Client: How does a binder grip a site that sets acidic and polar side chains right beside a small greasy patch? My target is a type III effector from Motiliproteus, possibly just one domain of it.

The target sequence is: MQVEQLLERARALEPIQFSELMDVIEQYYEFTPTAFRNGELSNSEDQNQGSCKLLAFALQHQLSVEQTLNLFGDYYHQEVLGDPQGSAHGNIRAFMRSGWEGVSFAAEPLRLRA

The starting binder, an 87-residue miniprotein, is: GPLMSRSEARRKARRYIAYARRSPPYMAFIRYNLVKMGRNGELRSLARRILEELRRGTLSPEARERLEEVLAREFREMARRRARRRQ

A model of the two together, with the target as the first chain:
Amino acid sequence: MQVEQLLERARALEPIQFSELMDVIEQYYEFTPTAFRNGELSNSEDQNQGSCKLLAFALQHQLSVEQTLNLFGDYYHQEVLGDPQGSAHGNIRAFMRSGWEGVSFAAEPLRLRA
Amino acid sequence: GPLMSRSEARRKARRYIAYARRSPPYMAFIRYNLVKMGRNGELRSLARRILEELRRGTLSPEARERLEEVLAREFREMARRRARRRQ
């Protein structure tokens, strides 16, 4: 799937699986493991790097909070929304609480390949 | 516990249905599961009808029973997946 096709689906809030996004990132971007903050969560470059990729991709393409949550696929729609008192998927839950204001990266995690 | 009984799943399903019209996260969960159900072409029109009736607050007894069944099955599957991750 091309980046523009995935972005069209993301912006339209069409179903996307997390693995589909990871495949697009793997194919078209260079990823550097990067520490990032998400609300009250601090993530090292050795932690939660799938969330790092997703949030960096969504930020670079100016996706809304809702469009960004949609990129988590079943992790958000099933596991978080179906277990609102649970603790699994802490970065999804933190992003629901704090949105873009709570997100910062220590460096540039994603660059589009030439 | 890590497994969920049929009756626990049905109670949770009923709670989601009861709060859907006034709680956006509960409605979003239900809508997502109805969209998944509707990917089976034979069930697409039923899934759309259930969602419409839910949004209007006019669920028929048949639509309510089917929605409870769909949600309860998903809650039980989620509990099984969580139990497997425990290892």

Consultant: It has to cover the nonpolar surface while giving the polar groups partners to replace water. Every structure and binding effect we discuss is computed, not measured.

The site is mainly a target helix running through Asp74, His77, Gln78, Glu79, Leu81 and Gly82, followed by a loop bearing Asp83 and Pro84. From the binder's first helix, Lys12 and Tyr16 hydrogen-bond to the target backbone. Its second helix presents Phe29, Tyr32 and Asn33, and its fourth brings Glu74, Met78, Arg82 and Arg85. Each variant is compared with the parent, the best design up to that point.

Client: Binder Pro25, in the second helix, only grazes target Leu81. Is Pro25 to Ile predicted to be beneficial?

Consultant: Yes, and this variant becomes the parent. Ile25 rests against target Leu81 and Pro84. Its branched hydrocarbon probably covers this nonpolar patch better than the compact proline ring.

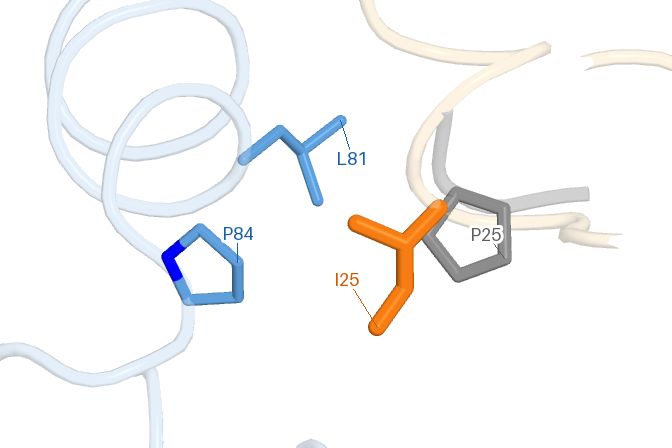
Pro25 to Ile near target Leu81 and Pro84, with the old side chain gray, the new one orange and target residues blue. Only one of the repeated predictions is pictured each time, with dashes for its possible hydrogen bonds; the text counts only contacts that most of the models share.

Client: Take Ala28 to Lys, Phe29 to Tyr and Glu74 to Val together. Ala28 brushes target Leu81, Phe29 lies against target Gln78, Leu81 and Gly82, and Glu74 hydrogen-bonds to that glutamine. Does the modelled binder hold on as well?

Consultant: No, it is predicted to hold on far less well, with no reliable placement on the target. A charge or hydroxyl beside the leucine could be costly, as could the missing hydrogen bond, but these cannot be separated.

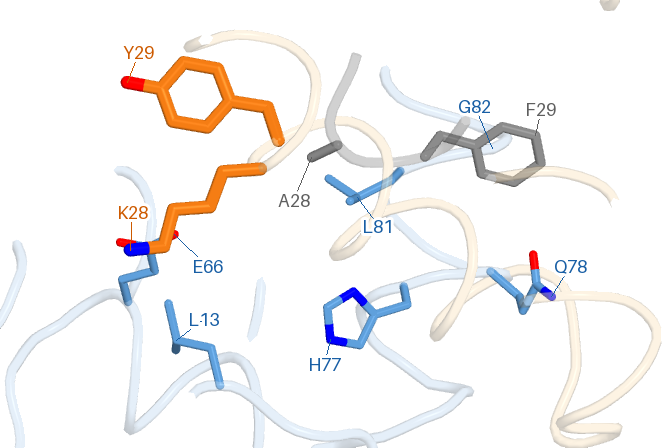
Phe29 to Tyr and Ala28 to Lys, overlaid on the parent's pose, with target Leu13, Glu66, His77, Gln78, Leu81 and Gly82.

Client: Is Phe29 to Met tolerated on its own, given the ring's contact with target Gln78, Leu81 and Gly82?

Consultant: No, predicted affinity falls. Met29 keeps target Leu81 and Gly82 but loses Gln78. Glycine leaves a flat spot on a helix, which a broad ring probably covers better than a flexible chain.

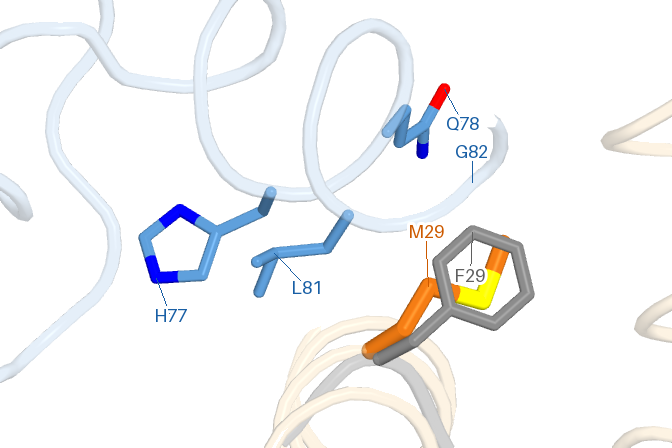
Phe29 to Met beside target His77, Gln78, Leu81 and Gly82.

Client: Binder Val35, in the second helix, skims target Pro15. Does Val35 to Leu help?

Consultant: No, it is predicted to be inconsequential, and the parent stays. Leu35 makes no lasting contact with the target, which suggests this position is peripheral.

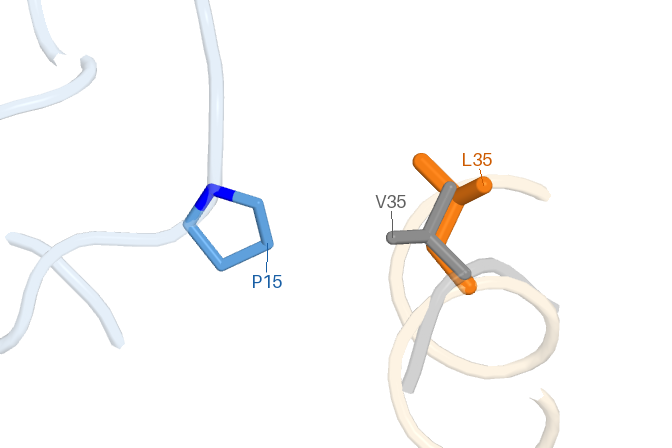
Val35 to Leu near target Pro15.

Client: Binder Arg81, in the fourth helix, lightly touches target Gln78 and Glu79. Does the Arg81 to Tyr variant hold on as well?

Consultant: No, its predicted grip is much weaker. Tyr81 just brushes target Glu79, while binder Arg39 gains contact with target Pro15. Losing positive charge near an acidic surface may matter, though the contacts hardly explain so large a drop.

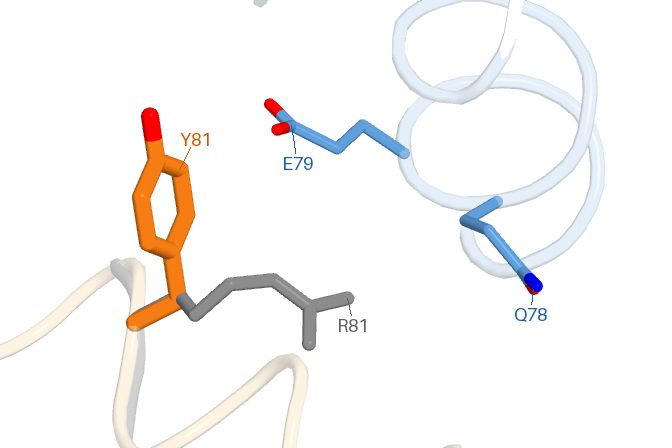
Arg81 to Tyr beside target Gln78 and Glu79.

Client: Binder Asn33 hydrogen-bonds to target Gln78, Phe75 grazes target Gly82, and Arg85 forms a salt bridge with target Glu79. Are Asn33 to Asp, Phe75 to Trp and Arg85 to Gln tolerated together?

Consultant: No, predicted affinity drops sharply, and no dependable binding arrangement emerges. The variant adds an acid and removes a base opposite an acidic site, while enlarging a ring. Any of these could be responsible.

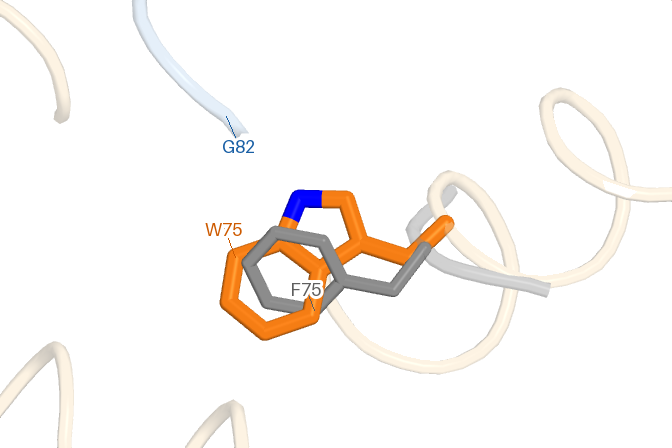
Phe75 to Trp, overlaid on the parent's pose, near target Gly82.

Client: Consider Tyr16 to Phe, Ile25 to Glu and Phe29 to Val. Tyr16 bonds to the backbone of target Leu81 and touches Gly82, Ile25 covers target Leu81 and Pro84, and Phe29 spans target Gln78, Leu81 and Gly82. Is the combination beneficial?

Consultant: No, it is predicted to be severely detrimental, leaving the binder's position uncertain. A hydroxyl disappears, a charge faces nonpolar surface and a large side chain shrinks, all around target Leu81. Their individual costs are unknown.

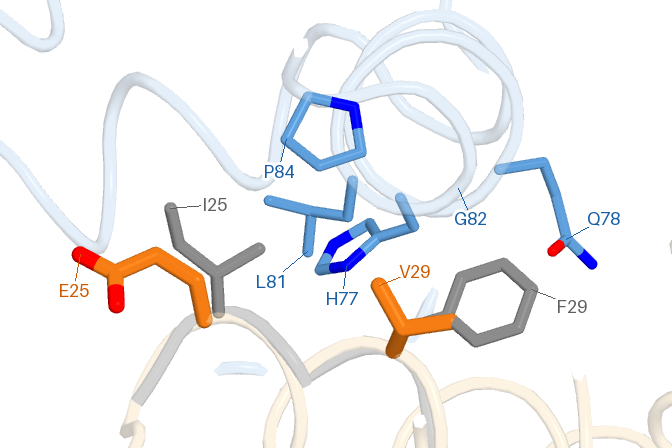
Ile25 to Glu and Phe29 to Val, overlaid on the parent's pose, with target His77, Gln78, Leu81, Gly82 and Pro84.

Client: Binder Lys36, in the second helix, makes only glancing contact with target Asp74 and Gln78. Does Lys36 to Asp preserve the hold?

Consultant: No, the computed hold is far weaker. Asp36 finds no steady partner. The reversal probably turns attraction to target Asp74 into repulsion, and charges can interact without close contact.

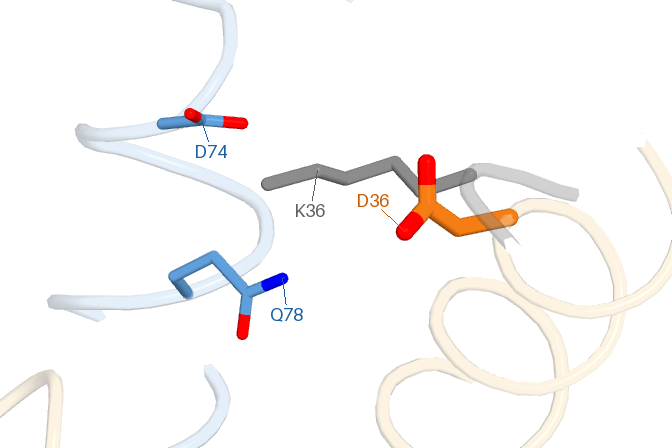
Lys36 to Asp near target Asp74 and Gln78.

Client: Back to the binder ring lying across target Gln78, Leu81 and Gly82. Is Phe29 to Leu tolerated?

Consultant: No, much of the predicted affinity is lost. Leu29 retains only target Leu81, and binder Arg39 ends up near the like charge of target Arg9. Hydrophobicity alone seems insufficient, since leucine covers less of this stretch than methionine and fares worse.

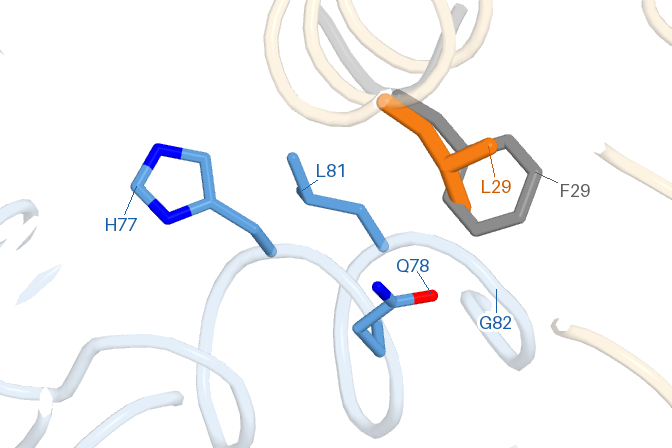
Phe29 to Leu beside target His77, Gln78, Leu81 and Gly82.

Client: Binder Met78, in the fourth helix, rests on target Gln78, Glu79 and Gly82. Is Met78 to Gln an advantage?

Consultant: No, predicted binding is about the same, so methionine stays. The new glutamine touches target Gln78 and hydrogen-bonds to its backbone, while binder Glu74 loses its bond to that residue. The gains and losses may simply cancel.

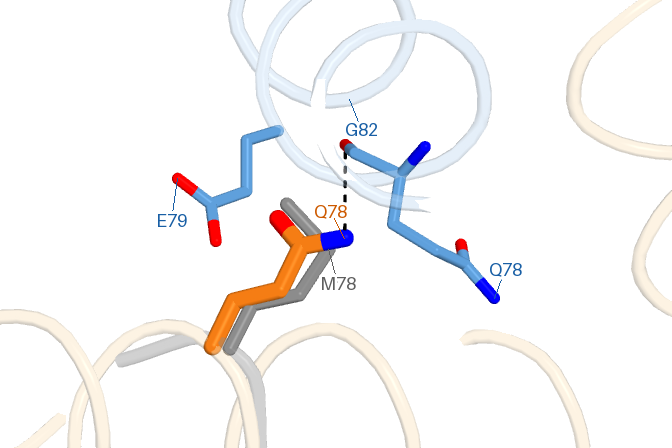
Binder Met78 to Gln beside target Gln78, Glu79 and Gly82.

Client: Binder Asn33 has that hydrogen bond to target Gln78. Does the Asn33 to Lys variant hold on as well?

Consultant: No, it is expected to hold on far less well. Lys33 has no stable contact, and binder Tyr32 slips off target Gln78. Binder Tyr32 and Arg39 now meet target Pro15, and binder Arg81 bonds to target Gln78. This reshuffling suggests the long, charged side chain fits poorly here.

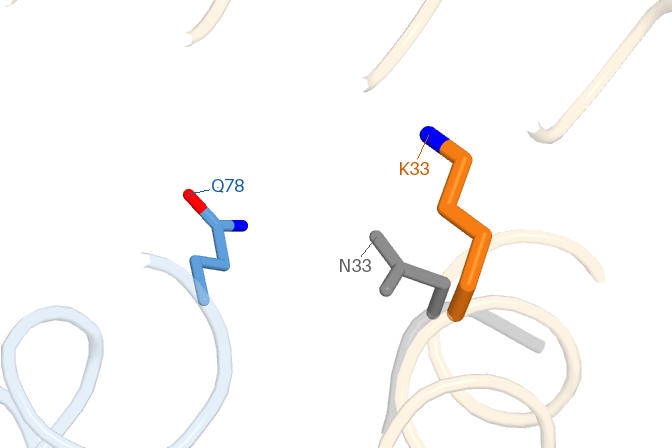
Asn33 to Lys near target Gln78.

Client: Binder Ala28 sits at the edge of target Leu81. Is Ala28 to Gly tolerated?

Consultant: Yes, and predicted affinity even improves, making this the parent. Gly28 still only grazes the leucine, so the contacts do not explain the gain. Glycine usually destabilizes helices, but removing the methyl might let neighboring residues settle better.

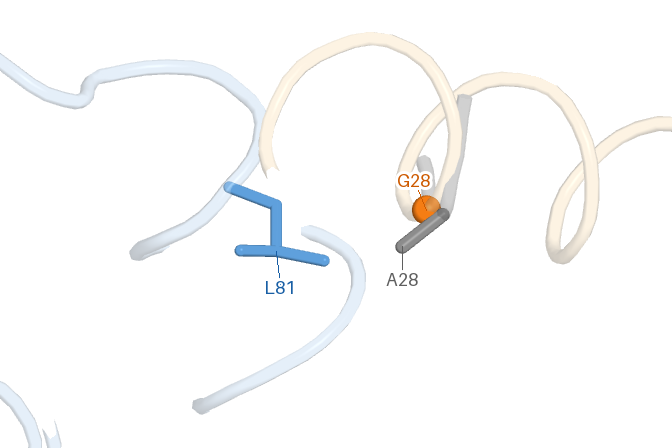
Ala28 to Gly near target Leu81.

Client: In this parent, binder Phe29 still spans target Gln78, Leu81 and Gly82. Is Phe29 to Met beneficial here?

Consultant: No, it is again predicted to be detrimental. Met29 touches target Leu81 and Gly82 but misses Gln78, so the apparent preference for the ring survives the neighboring mutation.

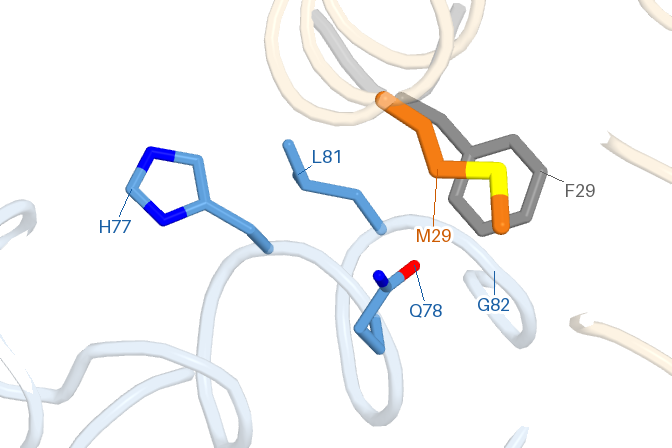
Phe29 to Met with target His77, Gln78, Leu81 and Gly82.

Client: Binder Phe75, in the fourth helix, now lies against target Gly82. Does Phe75 to Thr keep the hold?

Consultant: No, the predicted hold is far poorer, with no trustworthy placement of the binder. Threonine is probably too small to cover the glycine, and the ring may also support the binder's own helical bundle.

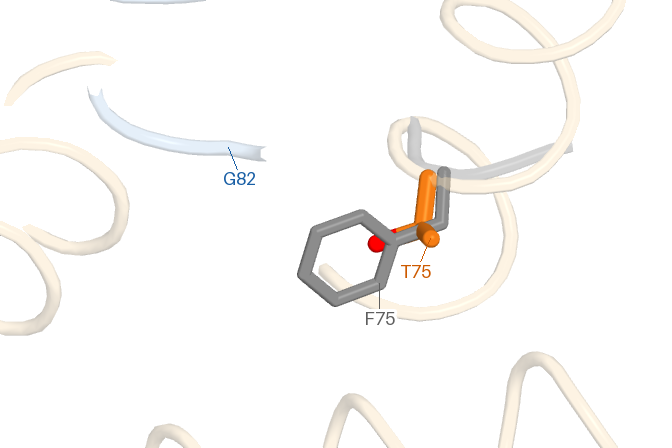
Phe75 to Thr, overlaid on the parent's pose, near target Gly82.

Client: What about Val35 to Leu, Arg56 to Ala and Glu74 to Gln? Val35 skims target Pro15, Arg56 in the third helix has no regular target contact, and Glu74 touches and hydrogen-bonds to target Gln78. Are they tolerated?

Consultant: Yes, and computed affinity rises, so all three pass into the parent. Leu35 and Ala56 make no lasting target contact, while binder Gln74 touches target Gln78 without the hydrogen bond. Removing an acid near an acidic site could help, but no mutation can take the credit alone. Leu35 by itself made little difference earlier.

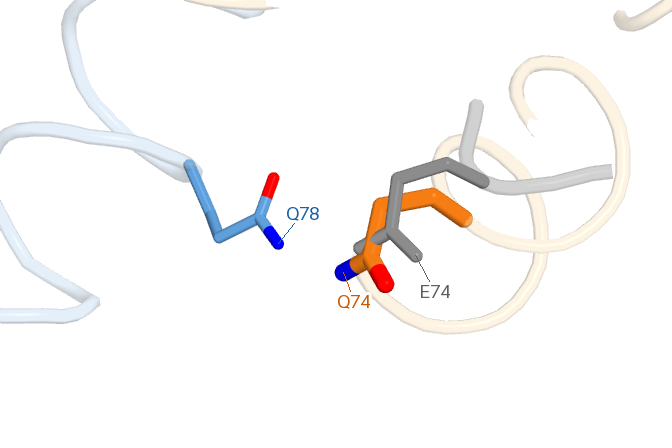
Binder Glu74 to Gln beside target Gln78.

Client: Binder Tyr26, in the second helix, just brushes target Pro84. Does Tyr26 to Leu benefit binding?

Consultant: No, it is predicted to be strongly detrimental. Leu26 has no persistent contact, and binder Ile25 picks up target Met96. The faint original contact does not explain the loss, though the tyrosine may help position its neighbors.

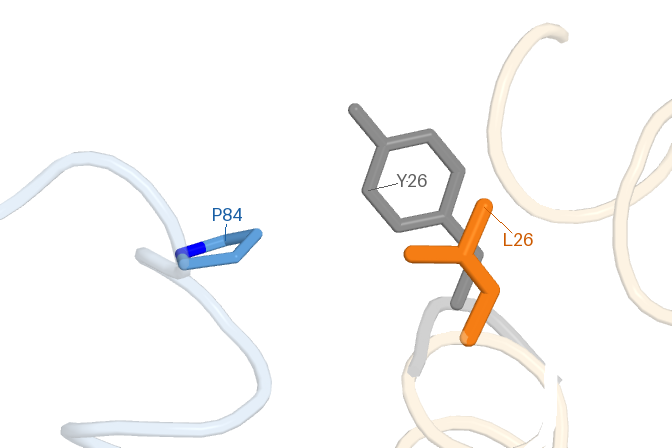
Tyr26 to Leu near target Pro84.

Client: Binder Tyr16 hydrogen-bonds to the backbone of target Leu81 and Gly82 and leans on the glycine. Does the Tyr16 to Val variant hold on as well?

Consultant: No, its modelled grip is much weaker. Val16 no longer reaches the target, and binder Lys12 loses its backbone bond to target Gly82, although binder Tyr26 gains contact with target Pro84. Carbonyls at a helix end are free to accept hydrogen bonds, and valine probably fails for lack of both reach and a donor.

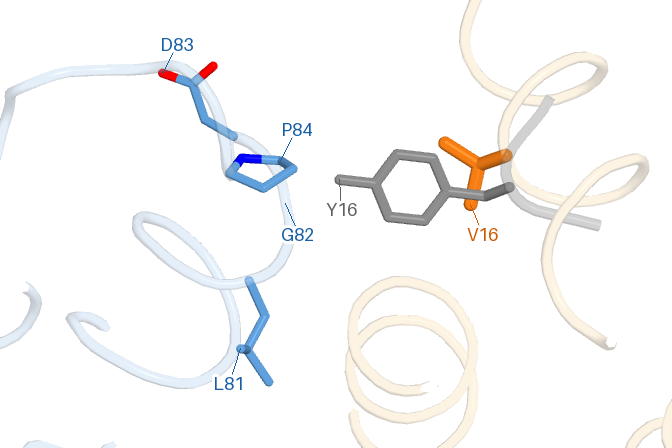
Tyr16 to Val near target Leu81, Gly82, Asp83 and Pro84.

Client: Take Phe29 to Met, Arg73 to Glu and Arg81 to Ala. Phe29 covers target Gln78, Leu81 and Gly82, while neither arginine steadily touches the target in this parent. Is that tolerated?

Consultant: No, predicted affinity falls steeply. Met29 keeps the ring's partners this time, and Glu73 and Ala81 stay clear of the target. Binder Phe75 leaves target Gly82, binder Arg31 bonds to the backbone of target Leu13, and binder Tyr32 gains target Pro15 and a backbone bond to target Asp74. Methionine was already unfavorable alone, and reduced positive charge may add to that, but the shares are unclear.

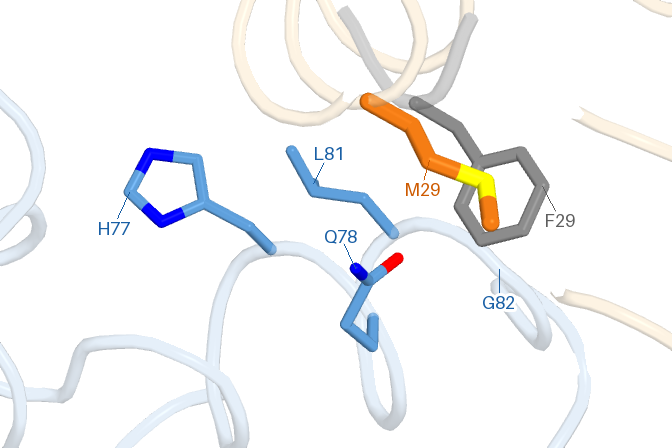
Phe29 to Met among target His77, Gln78, Leu81 and Gly82.

Client: Binder Asn33 still hydrogen-bonds to target Gln78. Is Asn33 to Thr beneficial?

Consultant: No, it is predicted to be inconsequential, and the parent stays. Thr33 makes no steady contact, but binder Gln74 now bonds to target Gln78, and binder Tyr32 settles against target Asp74. The asparagine's bond thus seems replaceable, so lysine's trouble was more likely its size or charge.

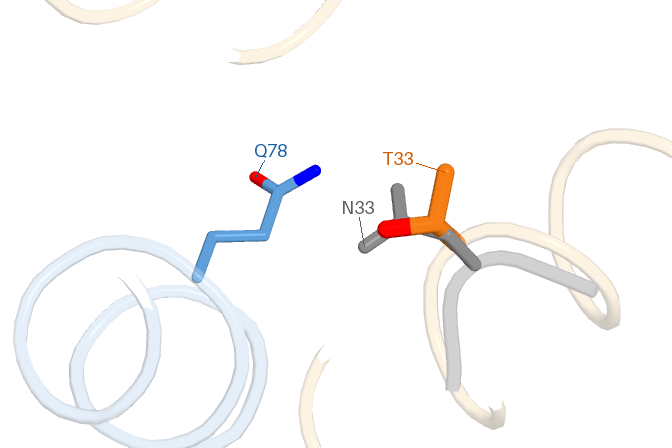
Asn33 to Thr near target Gln78.

Client: Which design comes out best overall?

Consultant: The one carrying Pro25 to Ile, Ala28 to Gly, Val35 to Leu, Arg56 to Ala and Glu74 to Gln. It is predicted to bind far better than the start, with a confidently modelled interface.

Its sequence is: GPLMSRSEARRKARRYIAYARRSPIYMGFIRYNLLKMGRNGELRSLARRILEELRAGTLSPEARERLEEVLARQFREMARRRARRRQ

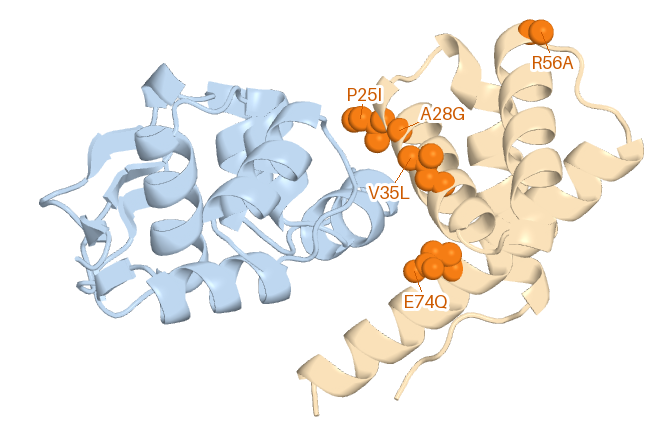
The final complex, with the target pale blue, the binder pale orange and side chains that differ from the start as orange spheres.

Client: So what does this target want from a binder?

Consultant: The predictions favor nonpolar cover over target Leu81, Gly82 and Pro84, supplied by binder Ile25 and the rings of Phe29 and Phe75. They also favor long donors, binder Tyr16 and Lys12, reaching the backbone where the target helix ends. Glycine suits binder position 28, and tyrosine suits 26, for less obvious reasons.

Around that center, binder Lys36, Arg82 and Arg85 form salt bridges with target Asp74, Asp83 and Glu79, respectively. Binder Tyr32 hydrogen-bonds to target Gln17 and Asp74 and lies against His77 and Gln78, though neither it nor Arg82 nor Lys12 was varied. Near target Gln78 there is latitude: the binder accepts Asn or Thr at 33, Met or Gln at 78, and Gln at 74.

The predictions argue against replacing the binder's aromatic rings at 16, 26, 29 and 75 with smaller, nonaromatic side chains, putting lysine at 33 or an acid at 36, and trading Arg81 for tyrosine, even where the original residue makes only faint contact.